Client: Which surface does this 64-residue minibinder cover on its target, a TonB C-terminal domain-containing protein from Chryseobacterium?

Target: MKKYLLFILVFRAVSVAAQKDSTVVPGHQTMAVAESASTKPPEFPGGHRAFVTEVLKYFRTYPMVKAEIMSAKAVATFIVDTEGNMVDIKIESYEYKIVRDEFLRALKMVKTKWIPAEQDGKKVRNLMRQPLVFNLQ

Starting binder: MKRYAFIVGVFNDESNYLVFIVEGKDEKDAKRRFREFKKRARKEEKAQGEKAFFEAFLEEYEED

Consultant: It covers an exposed strand and the helical face beside it. The binder's second strand pairs with the target backbone at Val133, Asn135 and Gln137, while its first and third strands lie across the target from Arg49 to Tyr62. All structures and outcomes here are computed, with no measurements behind them. Each mutant is compared with the reference, the best design so far.

Client: Tyrosine 61 to tryptophan changes a third-strand residue resting on target Tyr62. Is this a better binder?

Consultant: No, they are predicted to be on par, so the reference stays. The larger ring also reaches target Val65, to no evident benefit.

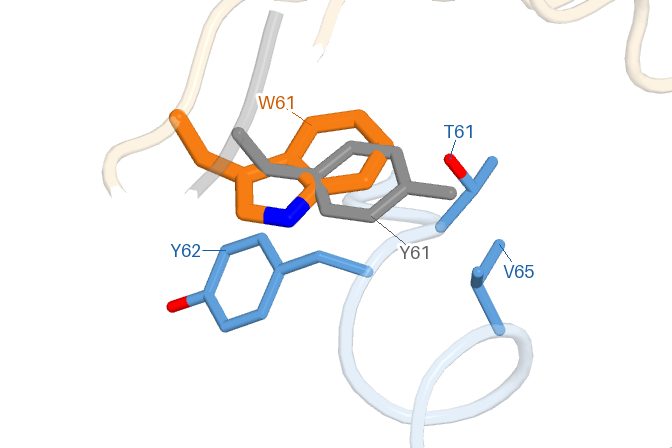
Tyrosine 61 to tryptophan near target Tyr62 and Val65, with the old side chain gray, the new orange and target residues blue. The close-ups each come from a single predicted structure, whose polar contacts are dashed; the description keeps to bonds found in a majority of the models.

Client: Glutamate 23 to proline replaces a second-strand residue that grazes target Lys3 and Val65. Agree or disagree that it binds better?

Consultant: Agree, it is predicted to bind far better and becomes the reference. The binder shifts, and proline rests against target Leu136, whose nonpolar surface probably prefers the ring to a charge.

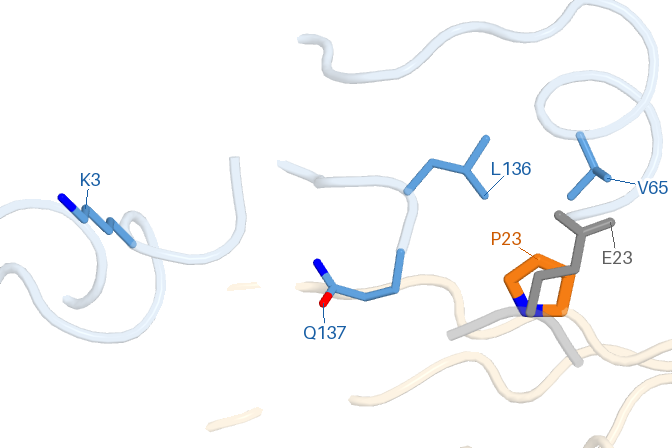
Glutamate 23 to proline, near target Val65 and Leu136.

Client: Serine 15 to aspartate comes with phenylalanine 53 to histidine. The second-strand serine brushes target His48, and the third-strand phenylalanine lies against target Arg49. Tell me if binding is compromised.

Consultant: It isn't; predicted binding strengthens, and both swaps carry forward. Aspartate makes a salt bridge with target Arg49 and a backbone hydrogen bond to His48, while histidine keeps the arginine contact. Binder Glu55 loses its own bridge to that arginine. The new charge pairing may help, but neither swap is isolated.

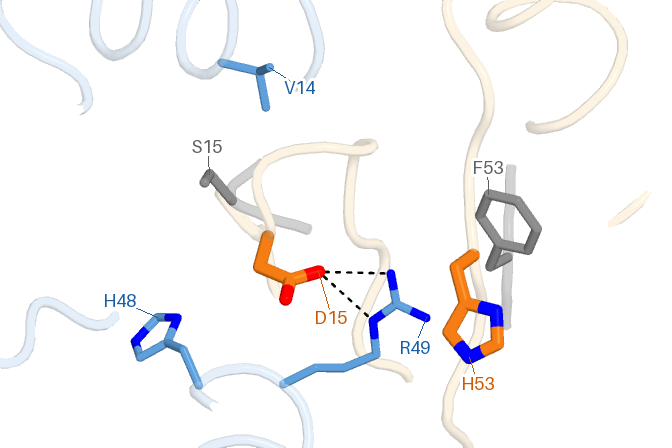
Serine 15 to aspartate and phenylalanine 53 to histidine, near target His48 and Arg49.

Client: Is phenylalanine 11 to glutamine, with aspartate 15 to tyrosine, deleterious? The first-strand phenylalanine covers target Arg49 and Val52, and the aspartate holds that salt bridge.

Consultant: Yes, severely so in the prediction. Glutamine hardly reaches target Arg49, tyrosine leans on His48 without the bridge, and binder Tyr17 loses its hydrogen bonds as the pose shifts. Either swap could be responsible.

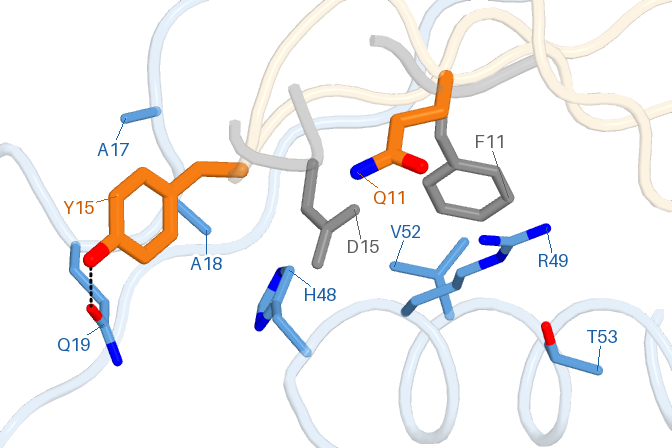
Phenylalanine 11 to glutamine and aspartate 15 to tyrosine, near target His48, Arg49 and Val52.

Client: Leucine 18 to lysine, plus tyrosine 61 to tryptophan again: good idea or bad? The second-strand leucine touches target Val10 and Val133, and the tyrosine touches target Tyr62.

Consultant: Good idea; predicted affinity rises, and both join the reference. In a shifted pose, lysine meets target Leu9 and Gly27, tryptophan adds Val65, and binder Glu59 gains a hydrogen bond to the target's Tyr62 backbone. Tryptophan's earlier neutrality points to the lysine, though the background differs.

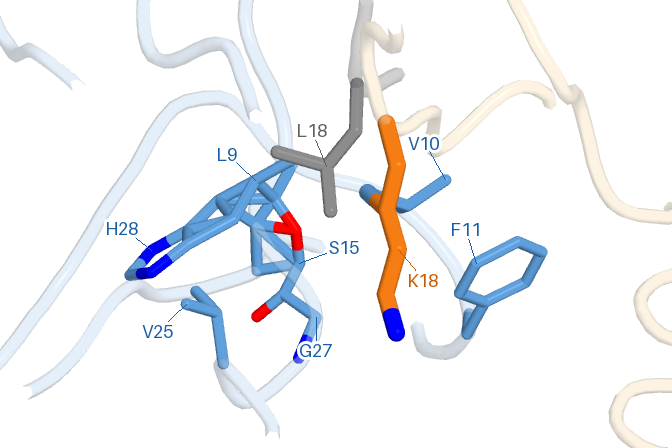
Leucine 18 to lysine, near target Leu9, Val10 and Gly27.

Client: Binder Glu59, on the third strand, touches target Arg60 and hydrogen-bonds to Thr61 and the backbone of Thr61 and Tyr62. Does glutamate 59 to leucine make a better binder?

Consultant: No, a far poorer one is predicted. Leucine still touches target Arg60 and Thr61, but its side chain cannot accept hydrogen bonds, which probably anchor this end of the binder.

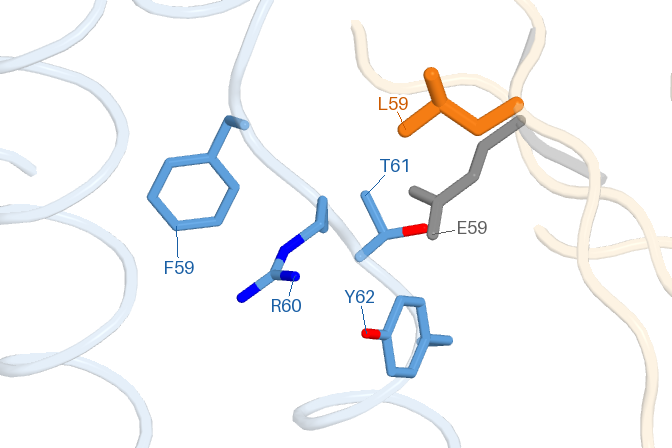
Glutamate 59 to leucine, near target Arg60, Thr61 and Tyr62.

Client: Phenylalanine 11 to asparagine with glutamate 59 to valine changes both the ring on target Arg49 and Val52 and that same glutamate. Agree or disagree that it binds better?

Consultant: Disagree; it is modelled as binding far worse. The binder sits differently, with asparagine finding no lasting contact and valine skimming target Arg49, Thr53 and Leu56. Losing both packing and hydrogen bonds plausibly dislodges it.

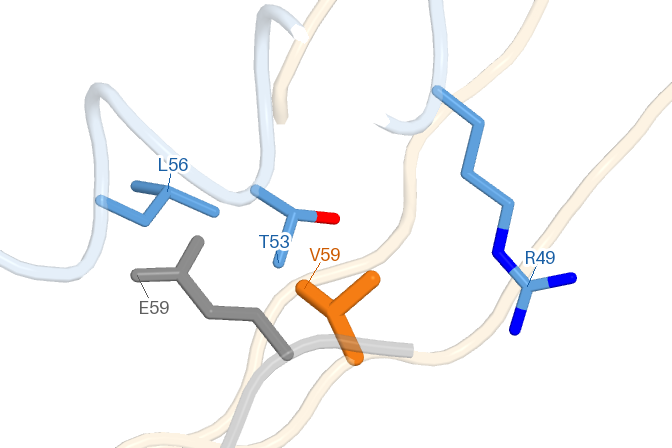
Glutamate 59 to valine near target Arg49, Thr53 and Leu56, with the old binder overlaid on the new pose.

Client: Binder Tyr17, on the second strand, touches target Gln29 and Val52 and hydrogen-bonds to Gln130. Tell me if tyrosine 17 to phenylalanine compromises binding.

Consultant: Yes, predicted binding is badly compromised. The pose shifts, and the ring keeps only target Val52. Just a hydroxyl is removed, so its hydrogen bonding probably matters.

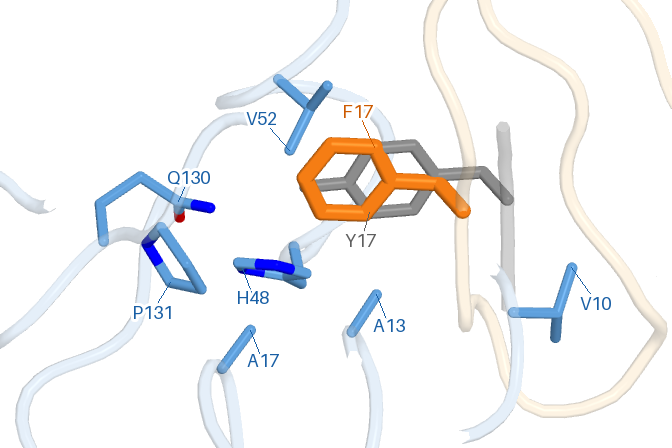
Tyrosine 17 to phenylalanine, near target Val52, Gln130 and Pro131.

Client: Is asparagine 16 to valine, with tyrosine 17 to methionine, deleterious? The asparagine, next to that tyrosine, only brushes target Gln29.

Consultant: Yes, it is predicted to be strongly deleterious. Valine meets target Pro131 and Val133, while methionine settles among Val52, Val55, Phe103 and Leu132. That packing apparently cannot replace the tyrosine's hydrogen bond and binder Asp15's salt bridge, both lost.

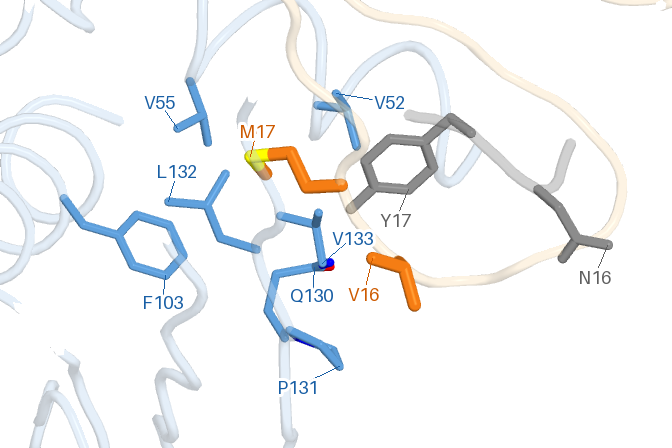
Asparagine 16 to valine and tyrosine 17 to methionine near target Val52, Pro131 and Val133, with the old binder overlaid on the new pose.

Client: Tyrosine 17 to histidine with phenylalanine 57 to isoleucine: good idea or bad? This third-strand phenylalanine spans target Thr53, Leu56 and Lys57.

Consultant: Bad idea; computed binding drops sharply. Histidine hydrogen-bonds to target His48 instead of Gln130, isoleucine misses Thr53, and binder Asp15 loses its bridge. The blame cannot be divided.

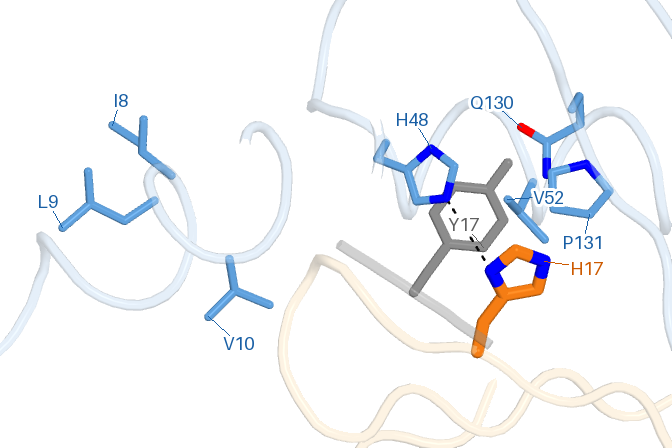
Tyrosine 17 to histidine, near target His48, Val52 and Gln130.

Client: Does tyrosine 17 to phenylalanine with glutamate 55 to histidine beat the reference? The third-strand glutamate lies against target Thr53.

Consultant: No, this mutant is predicted to be far poorer. Histidine keeps target Thr53, and phenylalanine now nestles among Val52, Val55, Leu56, Phe103 and Leu132, but binder Asp15's bridge breaks. Again, nonpolar packing seems no substitute for the polar contacts.

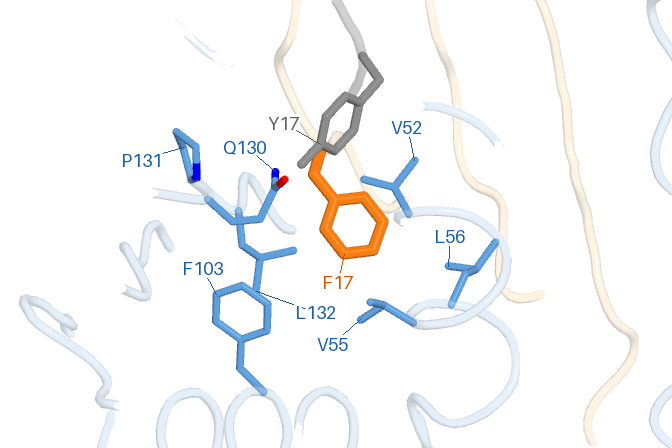
Tyrosine 17 to phenylalanine near target Val52, Phe103 and Leu132, with the old binder overlaid on the new pose.

Client: Is asparagine 16 to tryptophan with isoleucine 21 to tyrosine deleterious? The asparagine grazes target Gln29, and the second-strand isoleucine fits against target Thr61, Phe134 and Leu136.

Consultant: Yes, the predicted loss is large. Tryptophan reaches target Val10 and Phe11, and tyrosine keeps the isoleucine's contacts and adds Val65. The extra bulk may displace the binder, whose Asp15 loses its bridge.

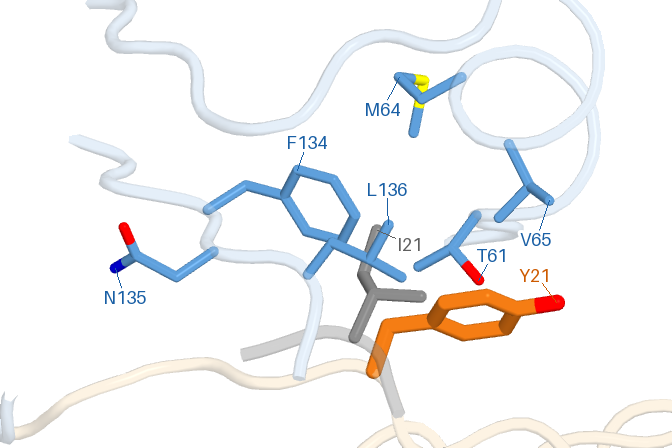
Isoleucine 21 to tyrosine, near target Thr61, Val65, Phe134 and Leu136.

Client: Tell me if phenylalanine 57 to glutamate, replacing the ring on target Thr53, Leu56 and Lys57, compromises binding.

Consultant: Yes, modelled binding suffers greatly. Glutamate only skims target Lys57, and the opposite charge probably cannot make up for uncovering Leu56.

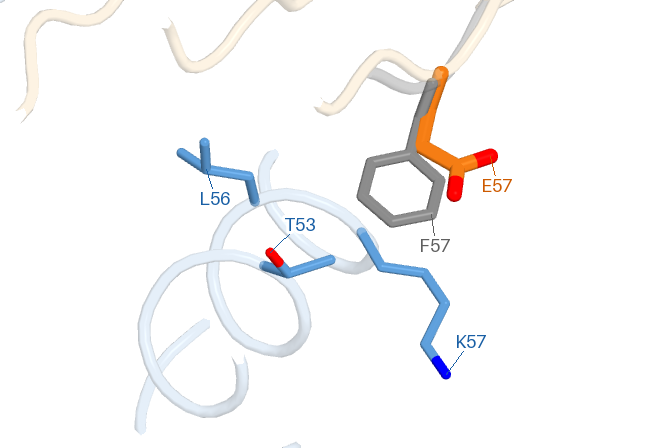
Phenylalanine 57 to glutamate, near target Thr53, Leu56 and Lys57.

Client: Glutamate 45 to methionine changes a helix residue with no consistent target contact. Is it deleterious?

Consultant: No, it is predicted to be advantageous and becomes the reference. Methionine lies against target Val25 and Pro26, as binder Lys18 now does, and binder Asn16 hydrogen-bonds to the target's Gln29 backbone. A flexible nonpolar side chain likely gives this loop somewhere to settle.

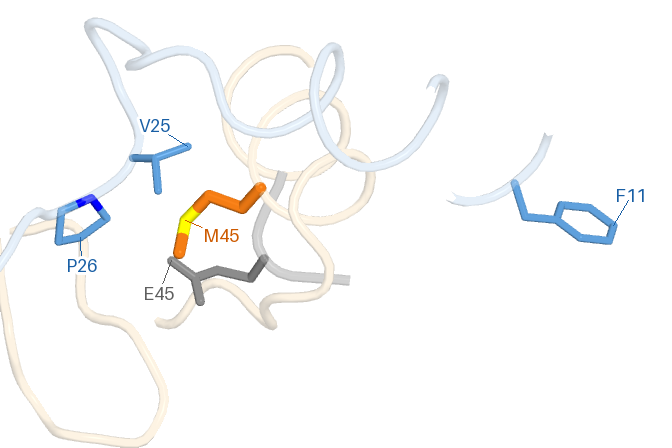
Glutamate 45 to methionine, near target Val25 and Pro26.

Client: Aspartate 15 to asparagine with valine 22 to alanine: good idea or bad? The aspartate pairs with target Arg49, and the second-strand valine touches target Gln137.

Consultant: Bad idea; expected binding falls steeply. Asparagine keeps the backbone bond to target His48 but lacks the charge for a bridge, and alanine scarcely reaches Gln137. Some loop contacts also vanish. Either swap may contribute.

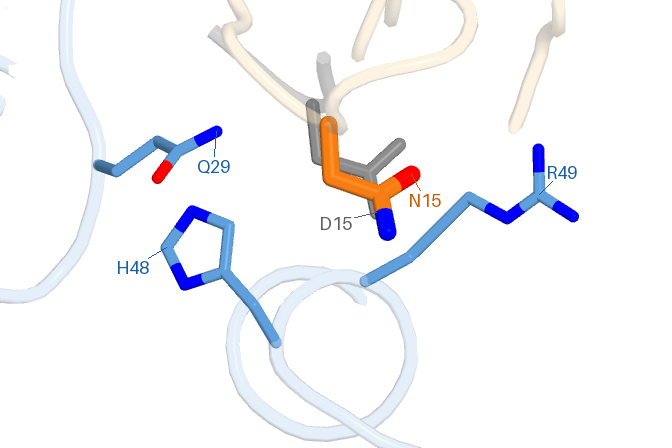
Aspartate 15 to asparagine, near target Gln29, His48 and Arg49.

Client: Glutamate 63 to glutamine alters a third-strand residue lying against target Lys66. Is that a better binder?

Consultant: No, they are predicted to be on par, so the reference stays. Glutamine only brushes target Lys66, and binder Asp15 and Tyr17 lose contacts with target His48. Charge at this edge appears unimportant.

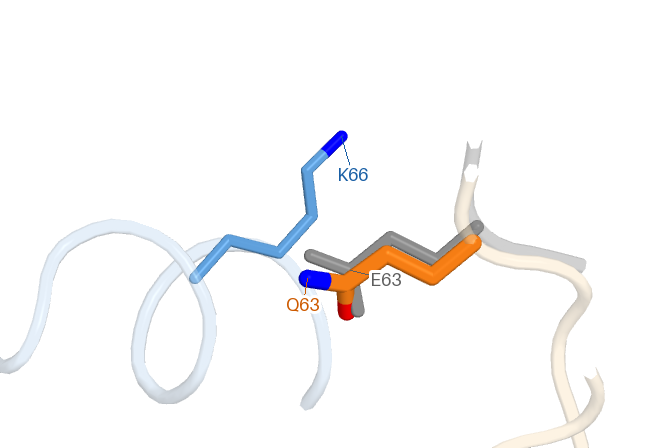
Glutamate 63 to glutamine, near target Lys66.

Client: Which design ranks best overall?

Consultant: The one carrying Asp15, Lys18, Pro23, Met45, His53 and Trp61. Its interface is modelled confidently, and it is predicted to bind far better than the start.

Final binder: MKRYAFIVGVFNDEDNYKVFIVPGKDEKDAKRRFREFKKRARKEMKAQGEKAHFEAFLEEWEED

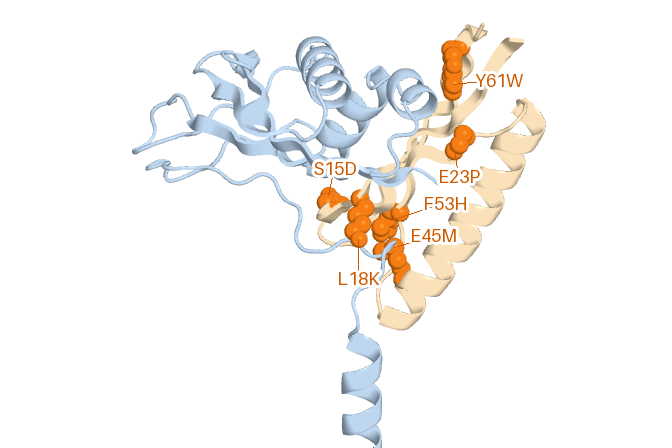
The final complex, with the target pale blue, the binder pale orange and side chains that differ from the start as orange spheres.

Client: So what does this target want from a binder?

Consultant: The predictions favor a strand paired with the target's edge, with binder Val19, Ile21 and Pro23 against nonpolar target Leu132, Phe134 and Leu136. Aromatic rings at binder positions 11 and 57 cover the helix around target Val52 and Leu56, and methionine at 45 supports the target's loop, alongside binder Lys18.

They also favor specific polar partners: binder Tyr17 for target Gln130, binder Glu59 for target Thr61 and Tyr62, and probably binder Asp15 for target Arg49. Binder positions 61 and 63 tolerate conservative swaps. Avoid trading the polar anchors for nonpolar packing, or placing an acid at 57. Small polar residues at 11 and bulky rings at 16 and 21 also look unfavorable, though that evidence comes only from paired swaps.